Client: The target is a DUF1934 domain-containing protein from Ligilactobacillus faecis, possibly a single domain of it: MVVKAQEVTITLKTIQTQANDVEEYDLETKGELFQKGETLYLRYEEELEGQTVKTTFKIKDEQLLLTRRERALSSSLDLRPGQLTTTRYQTQYGALYLEVNCLKYTFKRVDEKTGQLKATYELSNGQEILGKYKLRLQFKA

The starting binder is a nanobody, numbered sequentially: QVQLQESGGGLVQAGGSLRLSCAASGSIGRADVGGWYRQAPGKQREFVAISLLGQTDYAGSVKGRFTISRDNAKNTVYLQMNSLEPEDTAVYYCNVANLVRSYWGQGTQVTVSA

The predicted pose of the binder on its target:
Amino acid sequence: MVVKAQEVTITLKTIQTQANDVEEYDLETKGELFQKGETLYLRYEEELEGQTVKTTFKIKDEQLLLTRRERALSSSLDLRPGQLTTTRYQTQYGALYLEVNCLKYTFKRVDEKTGQLKATYELSNGQEILGKYKLRLQFKA
Amino acid sequence: QVQLQESGGGLVQAGGSLRLSCAASGSIGRADVGGWYRQAPGKQREFVAISLLGQTDYAGSVKGRFTISRDNAKNTVYLQMNSLEPEDTAVYYCNVANLVRSYWGQGTQVTVSA
Repeated sequence: MVVKAQEVTITLKTIQTQANDVEEYDLETKGELFQKGETLYLRYEEELEGQTVKTTFKIKDEQLLLTRRERALSSSLDLRPGQLTTTRYQTQYGALYLEVNCLKYTFKRVDEKTGQLKATYELSNGQEILGKYKLRLQFKA
Repeated sequence: QVQLQESGGGLVQAGGSLRLSCAASGSIGRADVGGWYRQAPGKQREFVAISLLGQTDYAGSVKGRFTISRDNAKNTVYLQMNSLEPEDTAVYYCNVANLVRSYWGQGTQVTVSA
């Protein structure tokens, strides 16, 4: 049986702090929500430079895996509270990696079509912190 | 809608240098990723250079000759191209991105004559 995706509005707000500079950026877009086992999927697509770019959030109680796939560049961010993980930016010739330290992570659902994820994390090169982030992701049908 | 605009391309003799710049038409905030790509006639767009929060990588064919950099105060991405070869002839495109959005430039022509 094929699980039918539900259309939702996806709202993301991110606060980035780097060297005392603070930047805020956000996104509001239409996307798809579906559940497979214990994993919730949110995804949306964009048409950029003659290609479809897909962004996917895989959400679990204690993990967010965010992936973005473009023809020339793929990237991933793996947030797991209390664990060091790696973000990866993949090109056709190689990849760049940074360490990810997820300090806070909460995921709450109001119902099957409405929820909110909040996370606080840092990116580092193993020697110094390069950026600090507060992320709020919301979806609603 | 925010767009990126490349500048600094042109015609140069082999062995010469060019510096490409990429600036946004509006506010995009600070992007984690800046990159340069190129497309020669009859070929697919290929990776040239990437900067992720100051960590850099390059295509093997340009490593040591090209340097990507950023000016966070101006929110501008640069590509310094030294020791240019005719094989570097292409349209060069800049890209900036965060985890949820990407922006691409329209491209600037670089032509390297023998």

Where does it sit?

Consultant: Mostly on target strands, where hydrophobic Y89, L96 and L98 lie between polar patches around Q18 and D21 and around R68 and E70. All structures and outcomes here are computed predictions, not binding measurements.

Client: I need to at least match the baseline, the best design so far. Does R to D at position 101 with S to I at position 102 clear that bar?

Consultant: In CDR3, R101 grazes target D26, L27 and R68, while S102 hydrogen-bonds to target R68 and E70. The variant is predicted to fall far short. No reliable pose emerges, and either change could be responsible.

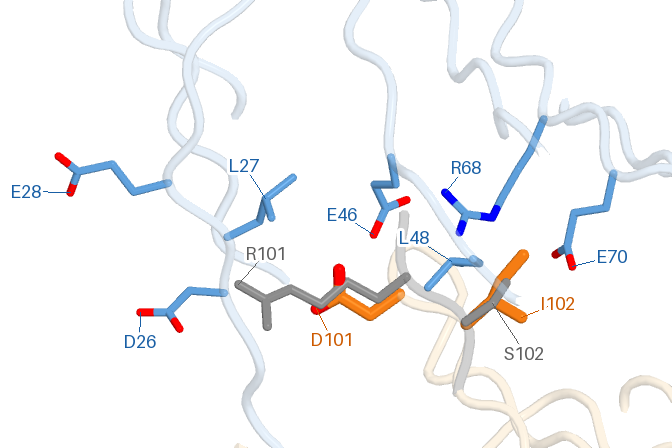
R to D at position 101 and S to I at position 102, laid onto the earlier pose near target D26, R68 and E70, with old side chains gray, new ones orange and target residues blue. In every panel, a dashed line is a polar contact in that particular model; the text goes by what most predictions agree on, which may be fewer bonds.

Client: Is binding preserved with D to F at position 32 and S to P at position 102?

Consultant: D32, in CDR1, hydrogen-bonds to target Q16 and Y133, and S102 to target R68 and E70. Predicted binding is essentially preserved. In a shifted pose, F32 finds no steady partner, while P102 rests against target L48, V53 and E70, perhaps offsetting the lost bonds.

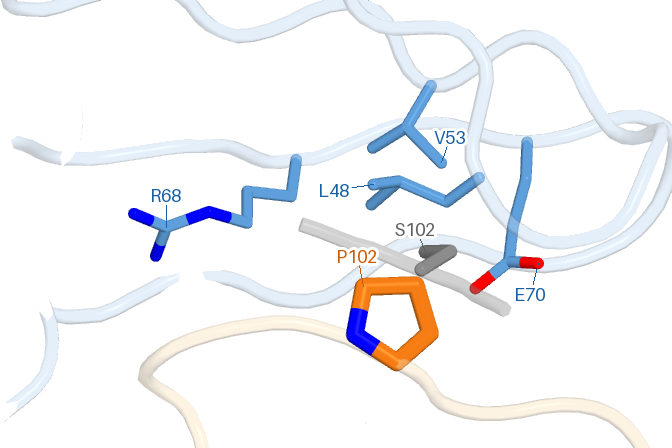
S to P at position 102, with target L48, V53, R68 and E70.

Client: Would D to V at position 57 make a stronger or weaker candidate?

Consultant: D57, in CDR2, lies against target L96. The prediction is much stronger, so this becomes the baseline. V57 touches target Y93, G94 and L96, and probably spares the cost of burying a charge there. The pose also shifts, with binder R30 trading its salt bridge to target D21 for one to E128.

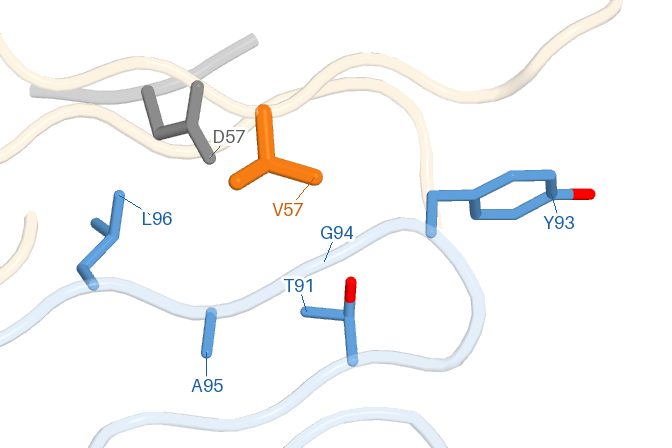
D to V at position 57, with target Y93, G94 and L96.

Client: Does L to Y at position 52 meet the new bar?

Consultant: L52, in CDR2, nestles against target Y89, L96 and L98. The variant falls far short in the prediction. Y52 keeps those partners and hydrogen-bonds to target T87, but the pose moves and R30 loses target E128. The ring may be too bulky.

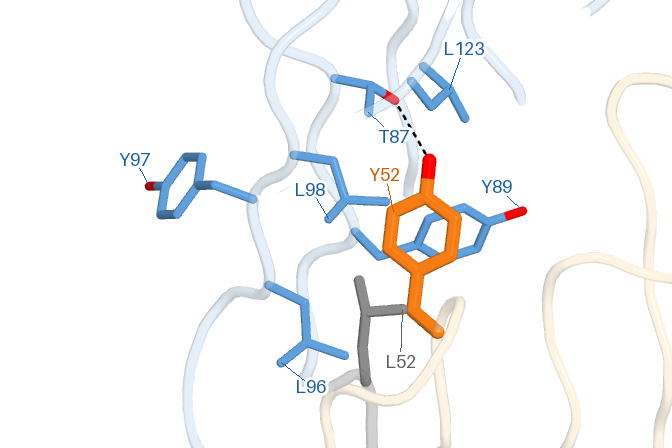
L to Y at position 52, with target T87, Y89, L96 and L98.

Client: Does binding survive R to H at position 30?

Consultant: R30, in CDR1, touches target Q18 and L130 and pairs with E128. Modelled binding is essentially unchanged. H30 retains only Q18, including the backbone hydrogen bond, so the salt bridge looks dispensable.

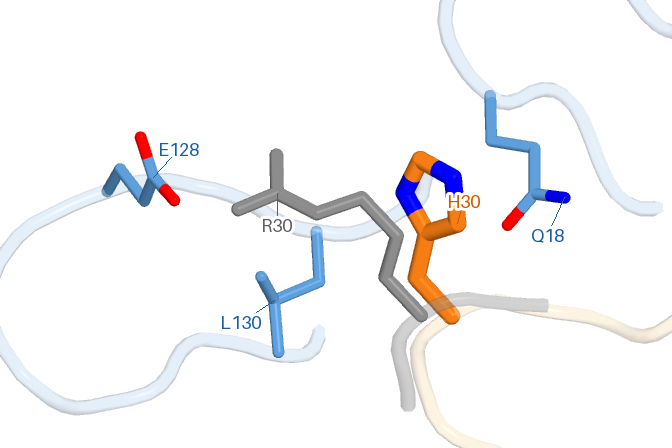
R to H at position 30, with target Q18, E128 and L130.

Client: Stronger or weaker with S to T at position 102?

Consultant: In this baseline, S102 hydrogen-bonds to target E70. Neither; it is predicted to be equivalent. T102 bonds to both target R68 and E70, plausibly because it keeps a hydroxyl on a small side chain.

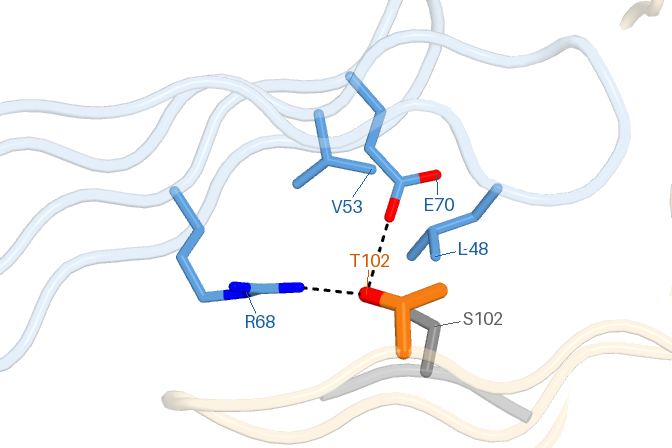
S to T at position 102, with target R68 and E70.

Client: Do I to V at position 50 and L to K at position 53 together reach the baseline?

Consultant: In CDR2, I50 touches target T91 and L96, and L53 touches target L130. Yes, they are expected to match it. V50 retains only L96, while K53 keeps L130 and adds a salt bridge to target E128. A small loss and gain may cancel.

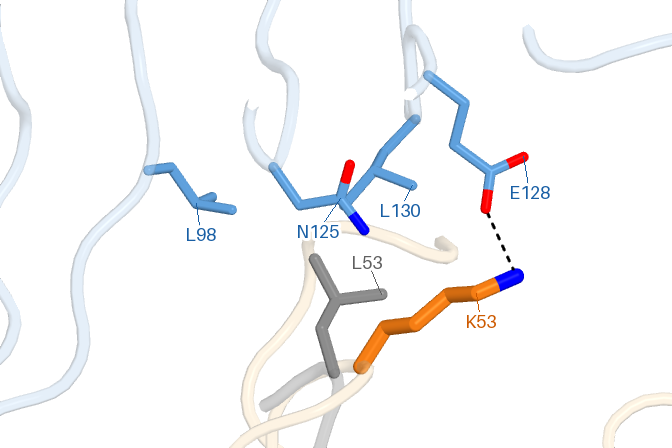
L to K at position 53, with target E128 and L130.

Client: Is binding retained with R to F at position 30 and I to F at position 50?

Consultant: R30 engages target Q18, E128 and L130; I50 meets target T91 and L96. No, predicted binding is reduced. F30 leaves its partners for target E23, while F50 adds target L73 and Y89. Losing the backbone bond to Q18, which histidine keeps, may matter, but neither change is isolated.

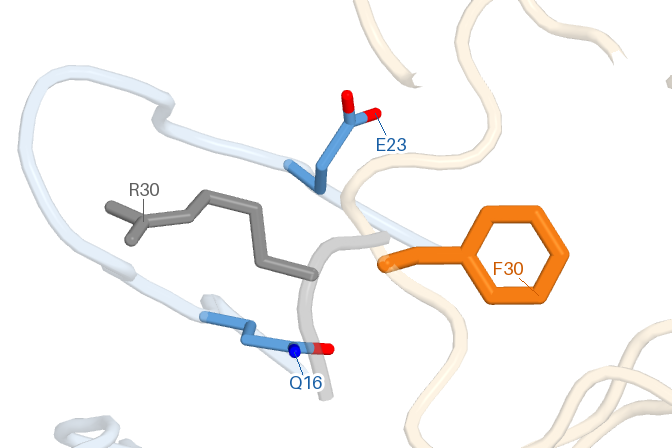
R to F at position 30, with the old binder laid onto the new pose, near target Q16 and E23.

Client: Would L to F at position 52 be stronger or weaker?

Consultant: L52 sits against target Y89, L96 and L98. Much weaker, by prediction. F52 also reaches target T87, and the pose shifts. Since tyrosine fares similarly, ring bulk is a likelier problem than the hydroxyl.

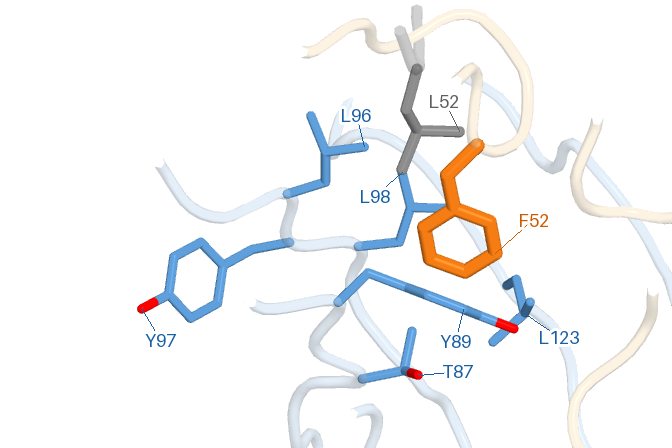
L to F at position 52, with target T87, Y89, L96 and L98.

Client: Does L to F at position 53 with V to A at position 57 clear the bar?

Consultant: L53 contacts target L130, and V57 target Y93, G94 and L96. The pair is predicted to match the baseline. F53 adds target N125, while A57 only brushes the surface. Shedding aspartate may matter more than valine's packing, unless F53 compensates.

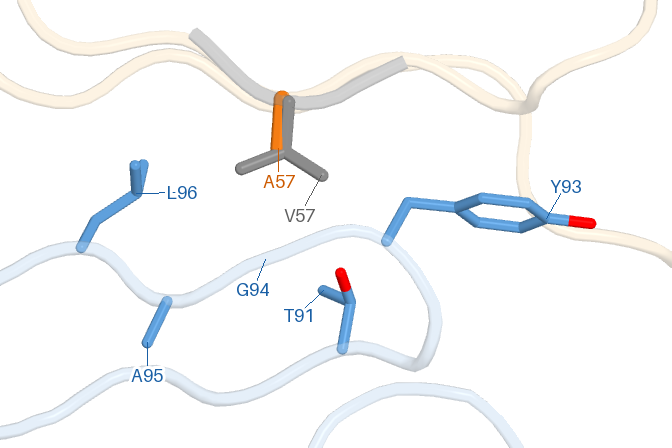
V to A at position 57, with target T91, Y93 and L96.

Client: Is binding preserved with S to K at position 102?

Consultant: S102 hydrogen-bonds to target E70. No, predicted binding drops sharply, leaving no trustworthy pose. Lysine could in principle pair with E70, but may be too long and too close to target R68's positive charge.

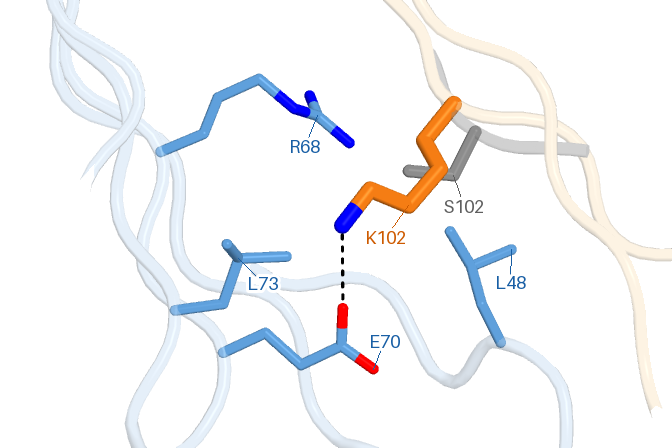
S to K at position 102, with target R68 and E70.

Client: Is G to R at position 29 a stronger or weaker candidate?

Consultant: G29, in CDR1, skims target Q16 and Q18. It seems equivalent in the prediction. R29 lies against both and forms salt bridges with target D21 and E23. Water may compete for these charges, limiting their value.

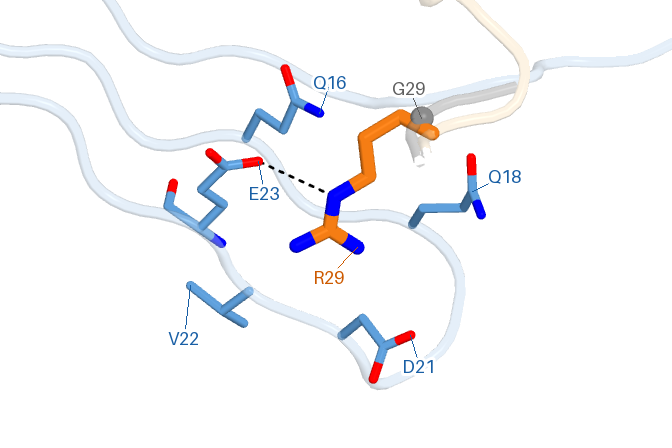
G to R at position 29, with target Q16, Q18, D21 and E23.

Client: Do A to G at position 31 and L to P at position 99 measure up?

Consultant: A31, in CDR1, touches target L123 and L130; L99, in CDR3, touches target L77, T87 and Y89. They are predicted to surpass the baseline, and both carry forward. G31's backbone hydrogen-bonds to Y89, while P99 keeps leucine's partners and adds target L66, S75 and S76. Glycine may allow a closer approach and proline may stiffen the loop, but their contributions cannot be separated.

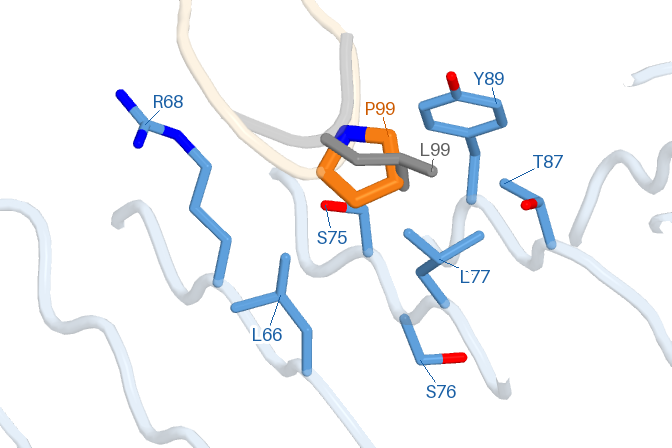
L to P at position 99, with target L66, S75, S76, L77, T87 and Y89.

Client: Does binding hold with N to E at position 95 and R to V at position 101?

Consultant: In CDR3, N95 grazes target E70, while R101 bonds to target Q16 and leans on Y25. Computed binding essentially holds. E95 brings a like charge near E70, and V101 keeps only Y25. New contacts from the binder's N-terminus may compensate.

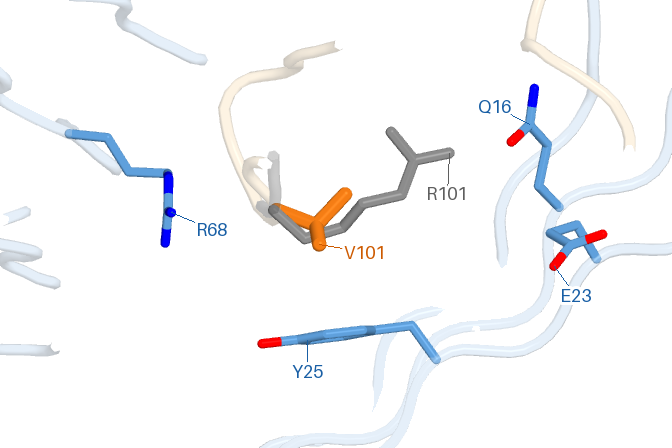
R to V at position 101, with target Q16 and Y25.

Client: Stronger or weaker with I to T at position 50 and A to G at position 97?

Consultant: I50 meets target T91 and L96; A97, in CDR3, brushes target E70, L73 and Y89. Neither, according to the prediction. T50 keeps L96 and G97 skims Y89, suggesting the lost contacts contribute little.

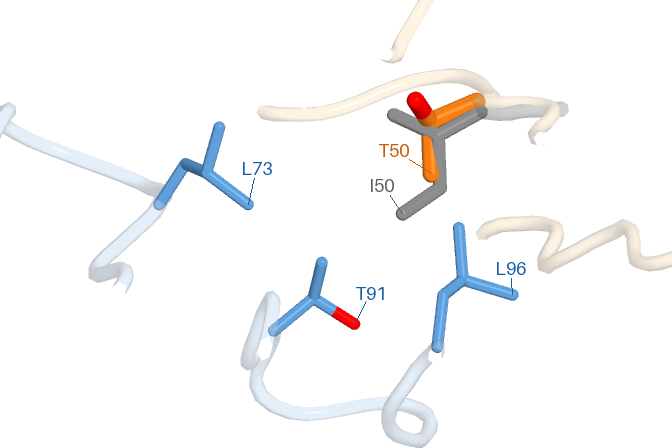
I to T at position 50, with target T91 and L96.

Client: Does Y to F at position 58 with S to R at position 102 make the cut?

Consultant: Y58, in CDR2, grazes target Y93, and S102 bonds to target R68 and E70. The pair is predicted to fall short. F58 still grazes Y93. R102 pairs with E70 and bonds to target S75, but sits close to positive R68, while P99 loses target S75 and S76. Crowding and repulsion at 102 are the likelier causes.

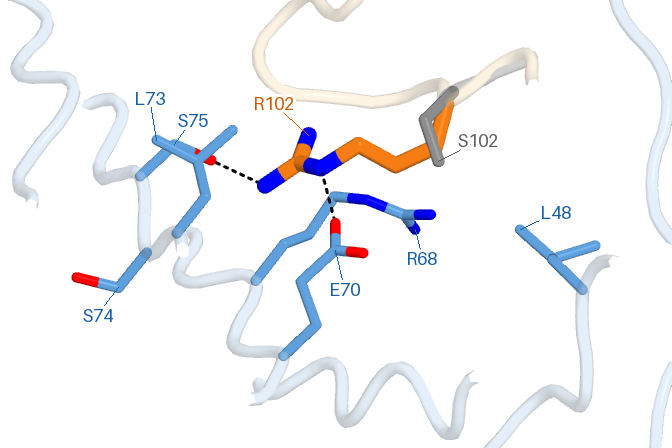
S to R at position 102, with target R68, E70 and S75.

Client: Is binding maintained with G to I at position 29 and S to Y at position 102?

Consultant: G29 skims target Q16 and Q18; S102 bonds to target R68 and E70. No, the predicted loss is large. I29 touches Q18, Y102 trades serine's bonds for packing against target L48, V53 and R68, and G31 loses its bond to target Y89. Bulk at 102 would fit the earlier variants, though I29 may contribute.

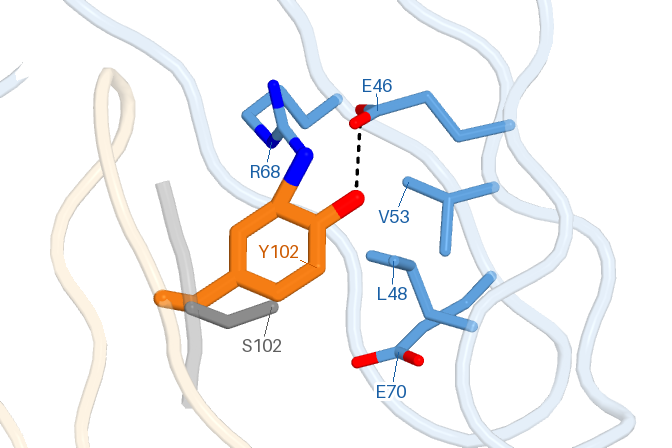
S to Y at position 102, with target L48, V53, R68 and E70.

Client: Which design is best overall?

Consultant: The one with G31, V57 and P99, predicted to bind far better than the start: QVQLQESGGGLVQAGGSLRLSCAASGSIGRGDVGGWYRQAPGKQREFVAISLLGQTVYAGSVKGRFTISRDNAKNTVYLQMNSLEPEDTAVYYCNVANPVRSYWGQGTQVTVSA

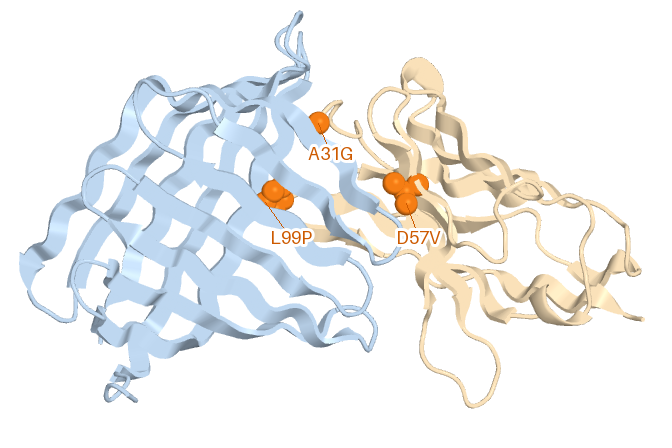
The final complex, with the target pale blue, the binder pale orange and side chains that differ from the start as orange spheres.

Client: What does this target want from a binder?

Consultant: The predictions favor leucine at 52 against target Y89, L96 and L98, a small nonpolar residue at 57 beside target Y93, and G31 with P99, both meeting target Y89. Position 102 suits a compact side chain, with serine or threonine bonding to target R68 and E70. Position 30 tolerates histidine, which keeps the backbone bond to target Q18; position 50 accepts smaller residues, and 53 varied ones. The predictions disfavor aromatics at 52, aspartate at 57, and long or bulky residues at 102, and extra salt bridges alone bring no clear gain.